# A minibinder against a Propionibacteriales acetyltransferase

The target is an acetyltransferase (N-acetylglutamate synthase) from Propionibacteriales, possibly a single domain of the protein.

Target sequence: MEIRLVEESEYDAVAALIVAVYVDGGFIPVEADYVNELRDTAGRAHDSEVWVALEDGLLLGTVTYCPAGSGHREVAQDGEGEFRMLAVDPSARGRGLGETLVRHCLARSQAAGDHAMALSTMEEMTGAHRIYGRLGFVRTPAKDWTPGRDVCLWAFRLDY

Starting binder, 63 residues: MHLDFPIVRRGRTFQIRPTPDGELKFRVVVREGNEGGIYFVSVERIDDLMDAVIRAVEKYIAQ

Co-folded model of the target and the binder:
Amino acid sequence: MEIRLVEESEYDAVAALIVAVYVDGGFIPVEADYVNELRDTAGRAHDSEVWVALEDGLLLGTVTYCPAGSGHREVAQDGEGEFRMLAVDPSARGRGLGETLVRHCLARSQAAGDHAMALSTMEEMTGAHRIYGRLGFVRTPAKDWTPGRDVCLWAFRLDY
Amino acid sequence: MHLDFPIVRRGRTFQIRPTPDGELKFRVVVREGNEGGIYFVSVERIDDLMDAVIRAVEKYIAQ
């Protein structure tokens, strides 16, 4: 298993994986404007860290770590990290890869001197909620928000 | 050329940023408290950007 920053030649594959998890998984309608946000790997890679997990050259997972100054941060405040767009290929489920990618983001945030991690995730993505609960994230309902009619995001926070 | 213009209008926060694909493509983020919208707009000339942003805002208001 290799975890590294995305290469430009992989942007389309990352977009396809995220859309497959979020849209084909039934969480977001294919016609929602937010699907364009899911596809914009180039935009995220420009101001953020798009991490990929590969095995034998196969893309199995991705997460975007949004450092201070990223235009893709949605809920984090000063001194907090944020990650978005966690997606794991269904064929790689049950291997702890989602938690591995989240722990990678936690390490990046702690190395940057942050005191907490923040995120927002789909209300319906209960598998992701279980990962966050096991890691010690707690709900921050005051930060919940709706970036579009069909997208309801629940906010979470982990203090280090 | 990449520009970052947070704009505030009638209690709404806007973020308008060029995309790295070059050309005249922009990511428009509208945030109003706990609601918002994220839109991608393309224009042929930079002079057309504000009309495109207005159309994105109108779409946000209509939802």
């Amino acid at each position: 298993m290799e975890i590294r920053l995305v290469e430009e030649s992989e942007y389309d594959a990352v977009a396809a994986l995220i859309v497959a998890v979020y849209v084909d998984g039934g969480f977001i309608p294919v016609e929602a404007d937010y699907v364009n946000e899911l596809r914009d790997t180039a935009g995220r890679a420009h101001d953020s860290e798009v991490w990929v997990a590969l095995e034998d050259g196969l893309l199995l997972g991705t997460v975007t770590y949004c450092p201070a100054g990223s235009g893709h941060r949605e809920v984090a405040q000063d001194g907090e990290g944020e990650f978005r767009m966690l997606a794991v290929d269904p064929s790689a489920r049950g291997r702890g890869l989602g938690e591995t990618l989240v722990r990678h983001c936690l390490a990046r945030s702690q190395a940057a001197g942050d005191h907490a991690m923040a995120l927002s995730t789909m209300e319906e993505m209960t598998g992701a909620h279980r990962i966050y609960g096991r890691l010690g994230f707690v709900r921050t309902p005051a930060k919940d928000w709706t970036p579009g009619r069909d997208v309801c995001l629940w906010a979470f926070r982990l203090d280090y | 050329m990449h520009l970052d213009f947070p704009i505030v209008r009638r209690g709404r926060t806007f973020q308008i940023r060029p995309t790295p694909d070059g050309e005249l493509k922009f990511r428009v983020v509208v945030r109003e408290g706990n609601e918002g919208g994220i839109y991608f707009v393309s224009v042929e000339r930079i002079d057309d950007l504000m009309d495109a942003v207005i159309r994105a805002v109108e779409k946000y208001i209509a939802q």

The site comprises a helical face of the target, bearing acidic E37 and D47, and two loops, one around G71 and one around T146. The binder meets it mainly with strands 2, 3 and 4. All structures and binding effects here are computed, not measured. Each variant is made from, and compared with, the incumbent, the best design so far.

## The binder's strands and the target's loops

The first variant is H2R/R27F/G36K. Binder H2 has no stable contact, R27 forms a salt bridge with target E37, and G36 hydrogen-bonds, backbone to backbone, with target T146 and G148. The substitutions are predicted to make the binder bind far worse. No reliable complex emerges, so new contacts are unknown, but losing the salt bridge and crowding the backbone pairing are both plausible causes.

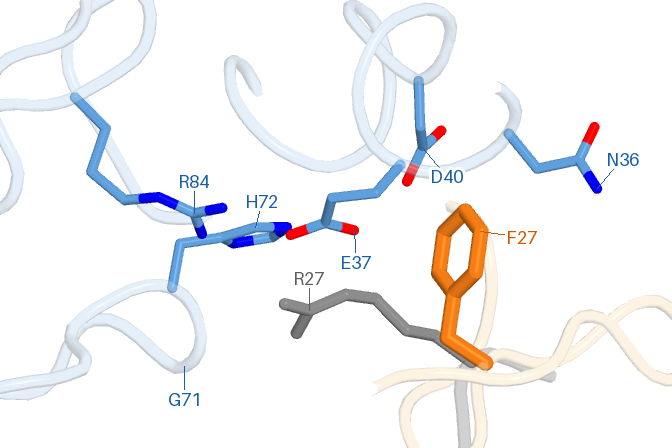
R27F (old side chain gray, new orange) is shown with target residues in blue, including E37, G71 and H72. Dashes in these pictures mark polar contacts in a single prediction; the description keeps to bonds found in a majority of the models.

In R31H/F40H, binder R31 starts out against target W145, hydrogen-bonded to the E74 backbone, while F40 covers target N36, E37 and D40. Predicted binding goes down sharply. Histidine may lack both arginine's reach and phenylalanine's nonpolar surface.

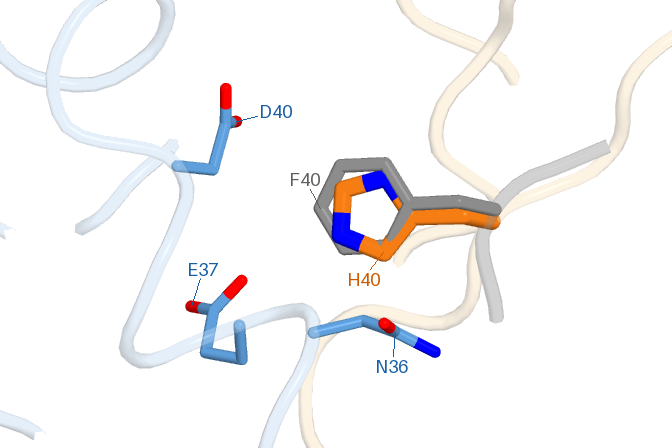
F40H is shown beside target N36, E37 and D40.

R31L/N34H replaces both binder residues that lie against target W145; N34 also bonds to the backbone of target D144 and T146. The variant's computed affinity decreases greatly. Leucine cannot supply arginine's side-chain hydrogen bond, which may be part of the cost.

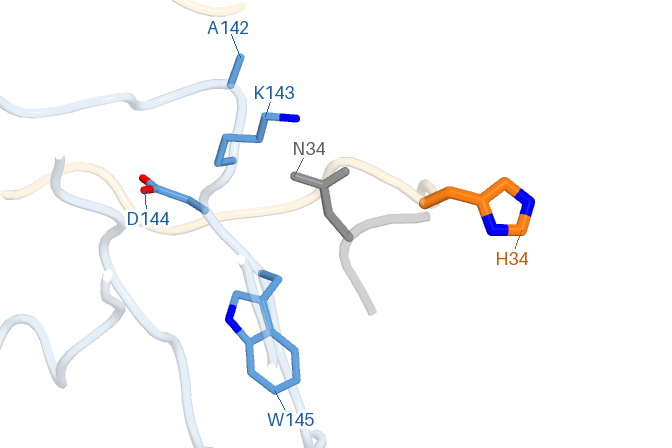
N34H is shown with target A142, K143, D144 and W145.

H2Y/V8T/D21T alters binder H2 and V8, which lack stable contacts, and D21, which grazes target A42. Predicted affinity improves, and this variant becomes the incumbent. Y2 now rests on target G71, and T21 on G43. The binder also shifts: its P20 leaves target A42 and G43, and its R17 trades a salt bridge with D47 for one with E74, gaining hydrogen bonds to the G71 and R73 backbones. Added packing may help, as may removing a negative charge near an acidic surface, but no substitution is tested alone.

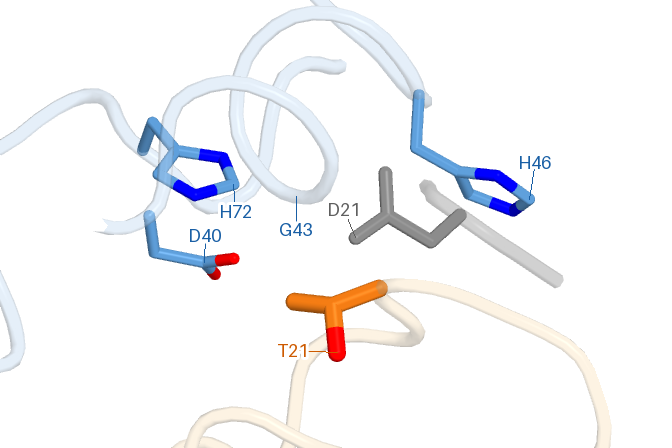
D21T is shown with target D40, G43, H46 and H72.

R17K/E35K/G36K puts lysine at binder R17, with its new bonds, at E35, which skims target T146, and at the backbone-paired G36. Adding these should make binding much weaker. Lysine probably cannot reproduce arginine's spread of hydrogen bonds, and may not fit where glycine sits.

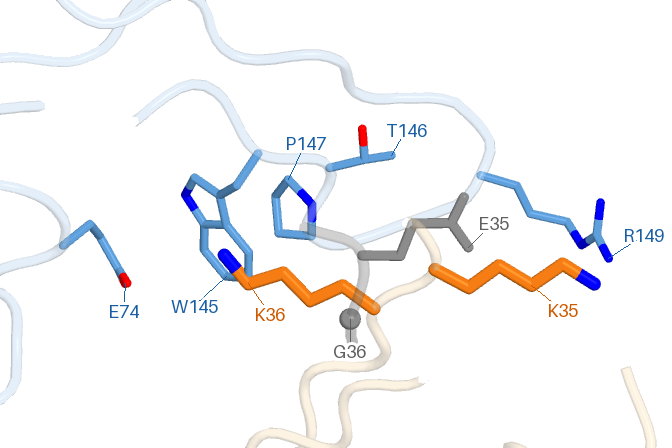
G36K and E35K are shown near target W145, T146 and P147.

## Around target E37 and W145

T21H/G22L/R27H changes binder T21, on target G43; G22, which brushes H46; and R27, now salt-bridged to both E37 and E74. Modelled binding comes out far weaker than for the incumbent. A short, mostly neutral histidine is unlikely to serve both carboxylates.

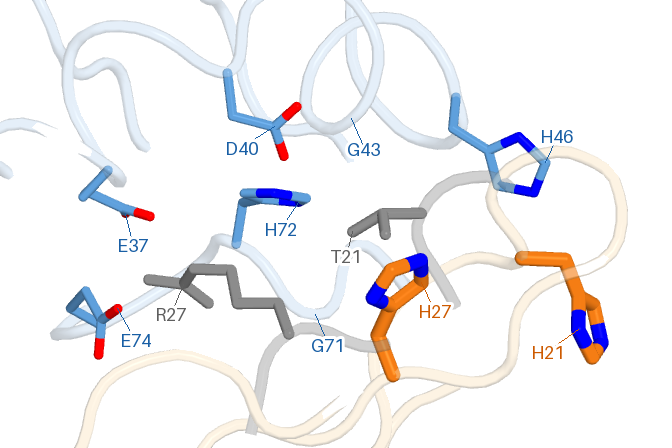
R27H and T21H are shown with target E37, G43, H72 and E74.

Y2V/R27F/R31A again replaces the bridging R27, and shortens binder Y2 and R31, which touch target G71 and W145 respectively. The binder is expected to bind far worse, perhaps because it gives up charge pairing and packing together.

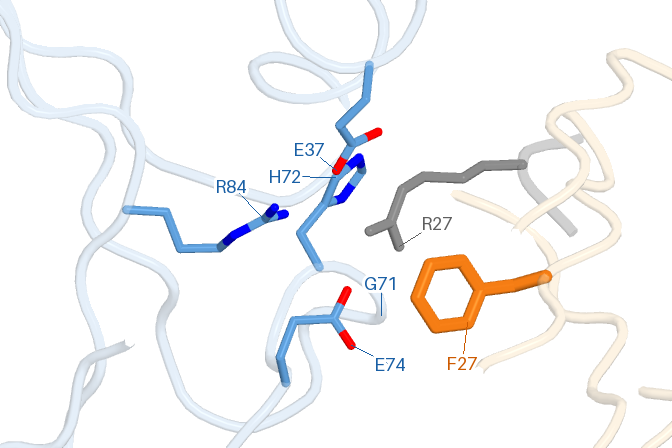
R27F is shown among target E37, G71, H72, E74 and R84.

R17Y/R27L/R31W exchanges the binder arginines that reach target E37, the G71 loop and W145. Computed binding falls steeply. Bulky neutral side chains seem poor substitutes for positive charge on this acidic surface.

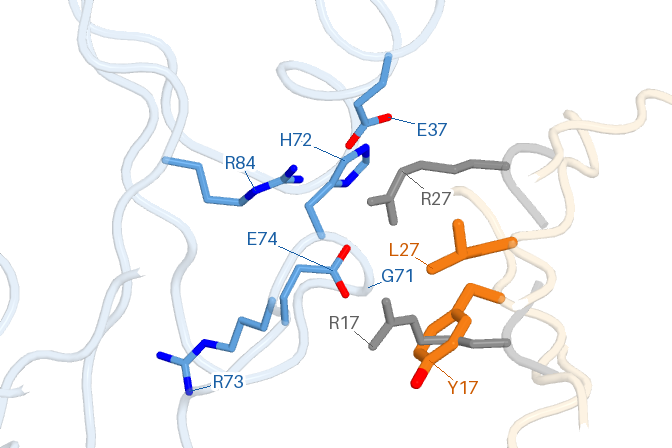
R27L and R17Y are shown with target E37, G71, R73 and E74.

T21N/R31S/G37Y affects binder T21 on target G43, R31 on W145, and G37, in glancing contact with P147. Predicted affinity decreases markedly. Serine may be too short to cover the tryptophan, and tyrosine may crowd the neighboring backbone pairing.

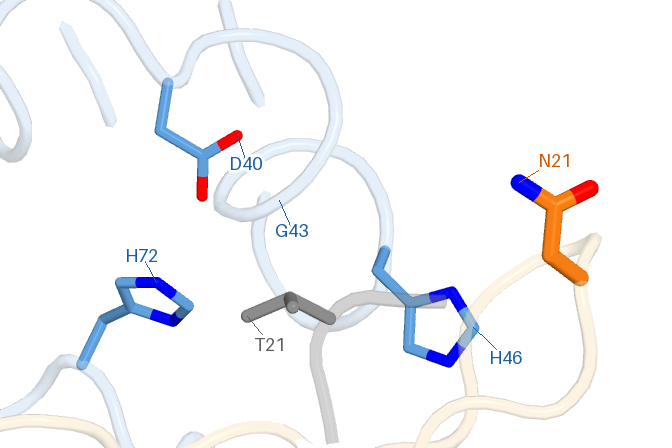
T21N is shown with target D40, G43, H46 and H72.

R27Y/I38E replaces the bridging arginine and binder I38, which nestles among target Y34, E37 and P147. Modelled affinity declines severely. Removing a positive charge while adding a negative one beside E37 probably turns attraction into repulsion.

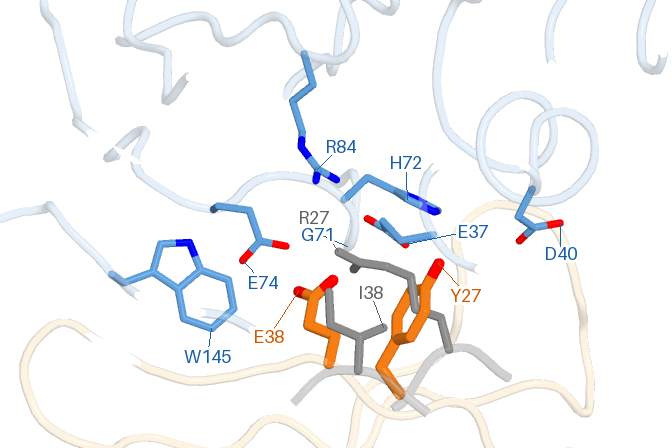
I38E and R27Y are shown with target E37, D40, E74 and W145.

## Binder strand 2 and the target's T146 loop

In T19Q/R27Y/R31I, binder T19 and R27 both start out hydrogen-bonded to the backbone of target G71, and R31 lies against W145. The substitutions should make binding far weaker. Hydrogen bonds demand particular distances and angles, which the replacements may fail to meet.

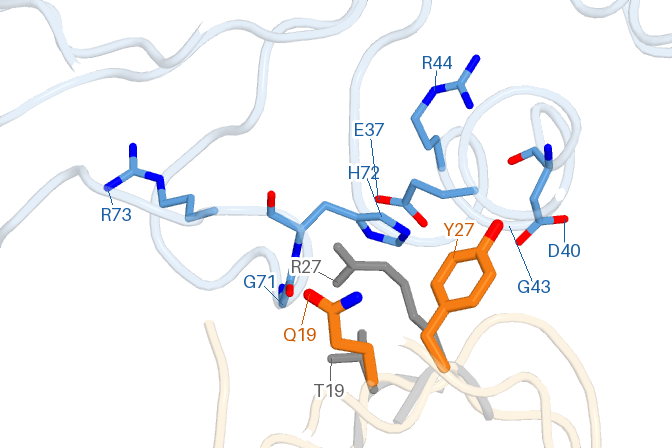
R27Y and T19Q are shown with target E37, G71, H72 and R73.

T13D/G22A changes two positions on binder strand 2: T13, without a lasting target contact, and G22, at the edge of target H46. Predicted binding comes out stronger than for the incumbent, and both substitutions are carried forward. D13 gains no stable contact and A22 still only brushes H46, so the contacts do not explain the gain.

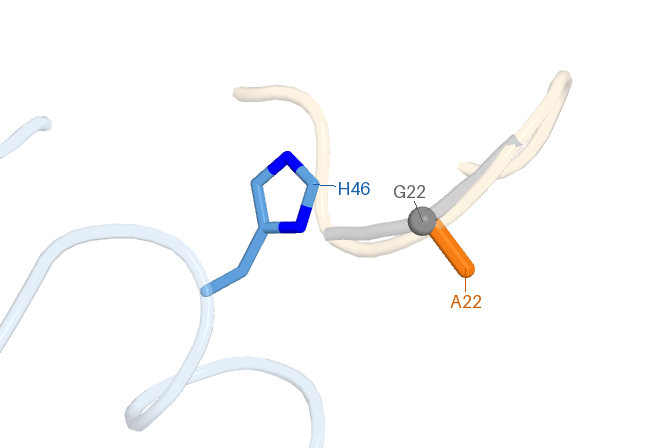
G22A is shown beside target H46.

A22G/N34Q restores glycine near target H46 and lengthens binder N34, whose backbone pairs with target T146. This is predicted to make the binder bind far worse. The reversal may undo part of the preceding gain, and glutamine may reshape the binder's loop, but their effects cannot be separated.

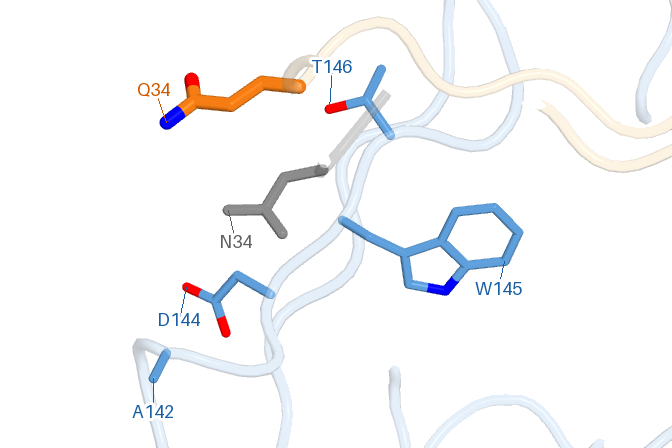
N34Q is shown with target A142, D144, W145 and T146.

T19I/A22L/G36F enlarges binder T19, bonded to target G71; A22, near H46; and G36, paired with T146 and G148. Expected binding drops a long way. Isoleucine has no hydroxyl to offer, and phenylalanine may push the paired backbones apart.

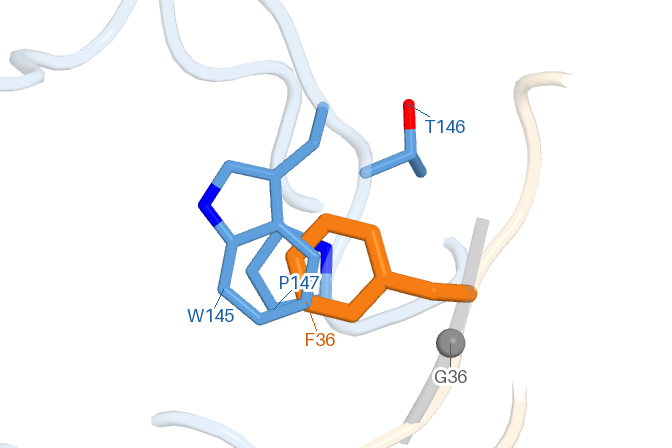
G36F is shown with target W145, T146 and P147.

## The target's G71 loop and helical face

R17G/R27Y removes binder R17, here touching target G71 and bonded to the R73 backbone, along with the bridging R27. Computed affinity decreases greatly, plausibly because the G71 loop loses both arginines at once.

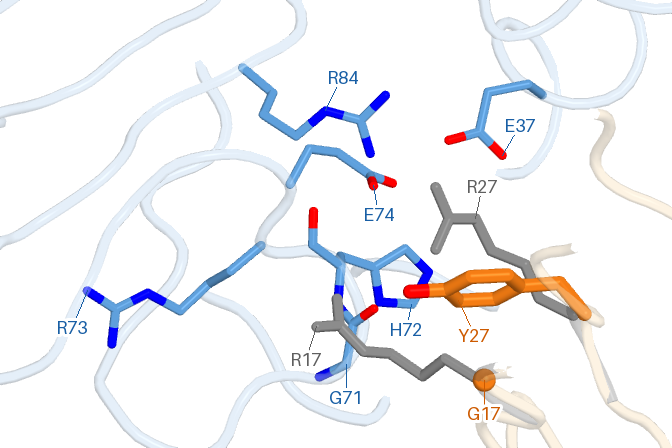
R27Y and R17G are shown with target E37, G71, R73 and E74.

R17E/N34G/F40Q spans the site, with binder R17 at the target's G71 loop, N34 at T146, and F40 over N36, E37 and D40. Predicted affinity declines sharply. Glutamate may be repelled by target E74, glycine may loosen the binder's loop, and glutamine lacks the ring's packing surface.

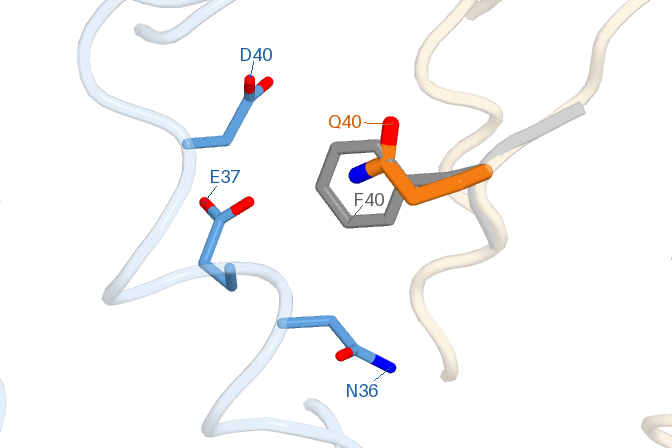
F40Q is shown beside target N36, E37 and D40.

T21Y/G36A/F40Y adds bulk at binder T21 on target G43, G36 along the T146 loop, and F40 on the helical face. Binding should become much weaker. Even an extra methyl or hydroxyl may be too much on strand 4, although the large tyrosine at position 21 could equally be responsible.

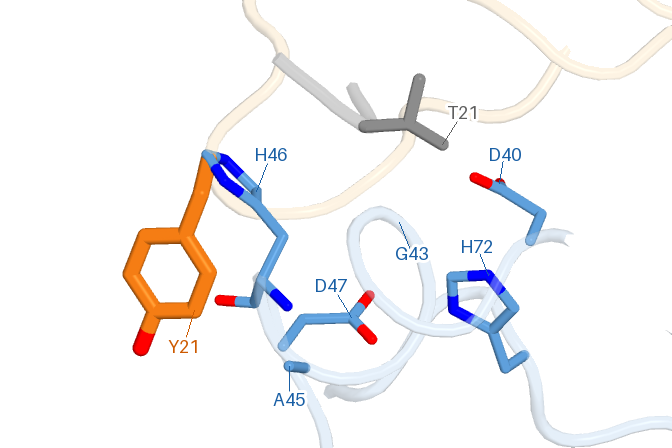
T21Y is shown with target D40, G43, H46 and D47.

I7V/P18T/A56S alters binder strand 1, strand 2 and the helix, at positions without stable target contacts. Modelled binding comes out stronger than for the incumbent, which this variant replaces. The new residues make no stable contacts either, but binder Y2 now also reaches target G69. The effect may be indirect: replacing proline, for instance, restores a backbone NH and could regularize the strand carrying R17 and T19.

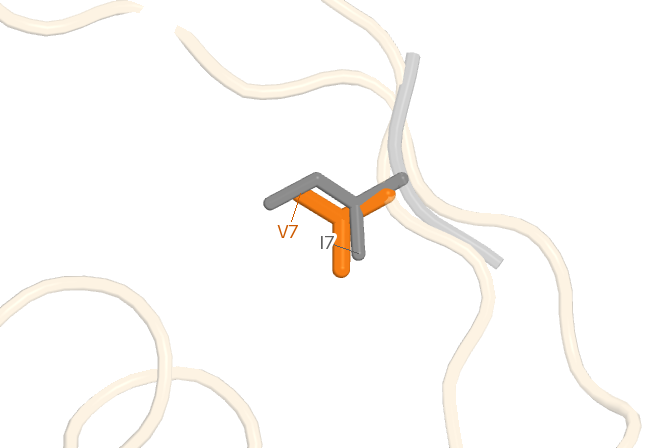
I7V is shown with no target residue close enough to draw.

R17T/R27Q/G36S puts neutral polar residues in place of the binder arginines bonded to target G71 and the glycine paired with T146 and G148. The binder is predicted to bind far worse, and the incumbent stands. Threonine probably lacks the reach, glutamine cannot form salt bridges, and serine may crowd the pairing.

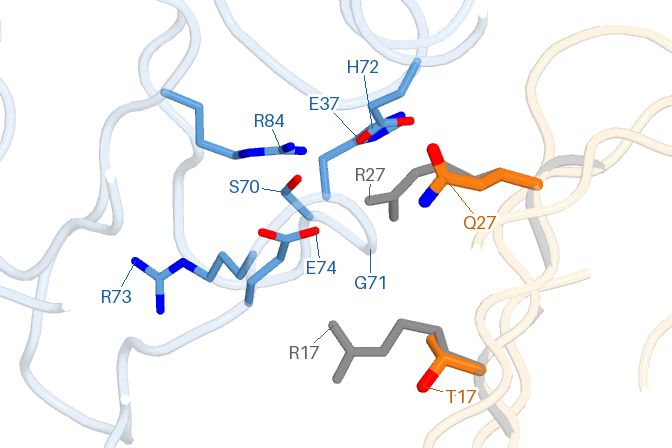
R27Q and R17T are shown with target E37, G71, R73 and E74.

## The interface as a whole

The best design carries H2Y/I7V/V8T/T13D/P18T/D21T/G22A/A56S. It is predicted to bind far better than the starting binder, with a confidently modelled interface.

Final binder: MYLDFPVTRRGRDFQIRTTPTAELKFRVVVREGNEGGIYFVSVERIDDLMDAVIRSVEKYIAQ

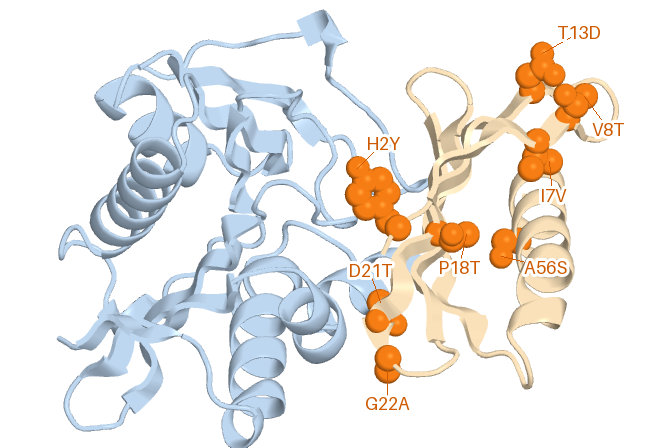
The final complex is shown with the target pale blue, the binder pale orange, and side chains that differ from the start as orange spheres.

The predictions favor long, positively charged hydrogen-bond donors on the binder: R27 for target E37, E74 and G71, despite the like charge of nearby R84; R17 for the G71 and R73 backbones; and R31 for the E74 backbone and W145. They favor keeping binder N34 and G36 for backbone pairing with the T146 loop, and nonpolar V29, I38 and F40 for packing against W145, P147 and the helical face. Small polar T19 and T21 suit target G71 and G43, while aromatic Y2 lies along G69, S70 and G71.

They disfavor replacing those arginines, adding a side chain at position 36, or putting polar residues at 38 and 40. These warnings rest on combined substitutions, none of which yields a reliable complex, so individual blame is uncertain. The predicted gains all come from positions that initially have little or no target contact, with the central residues left in place.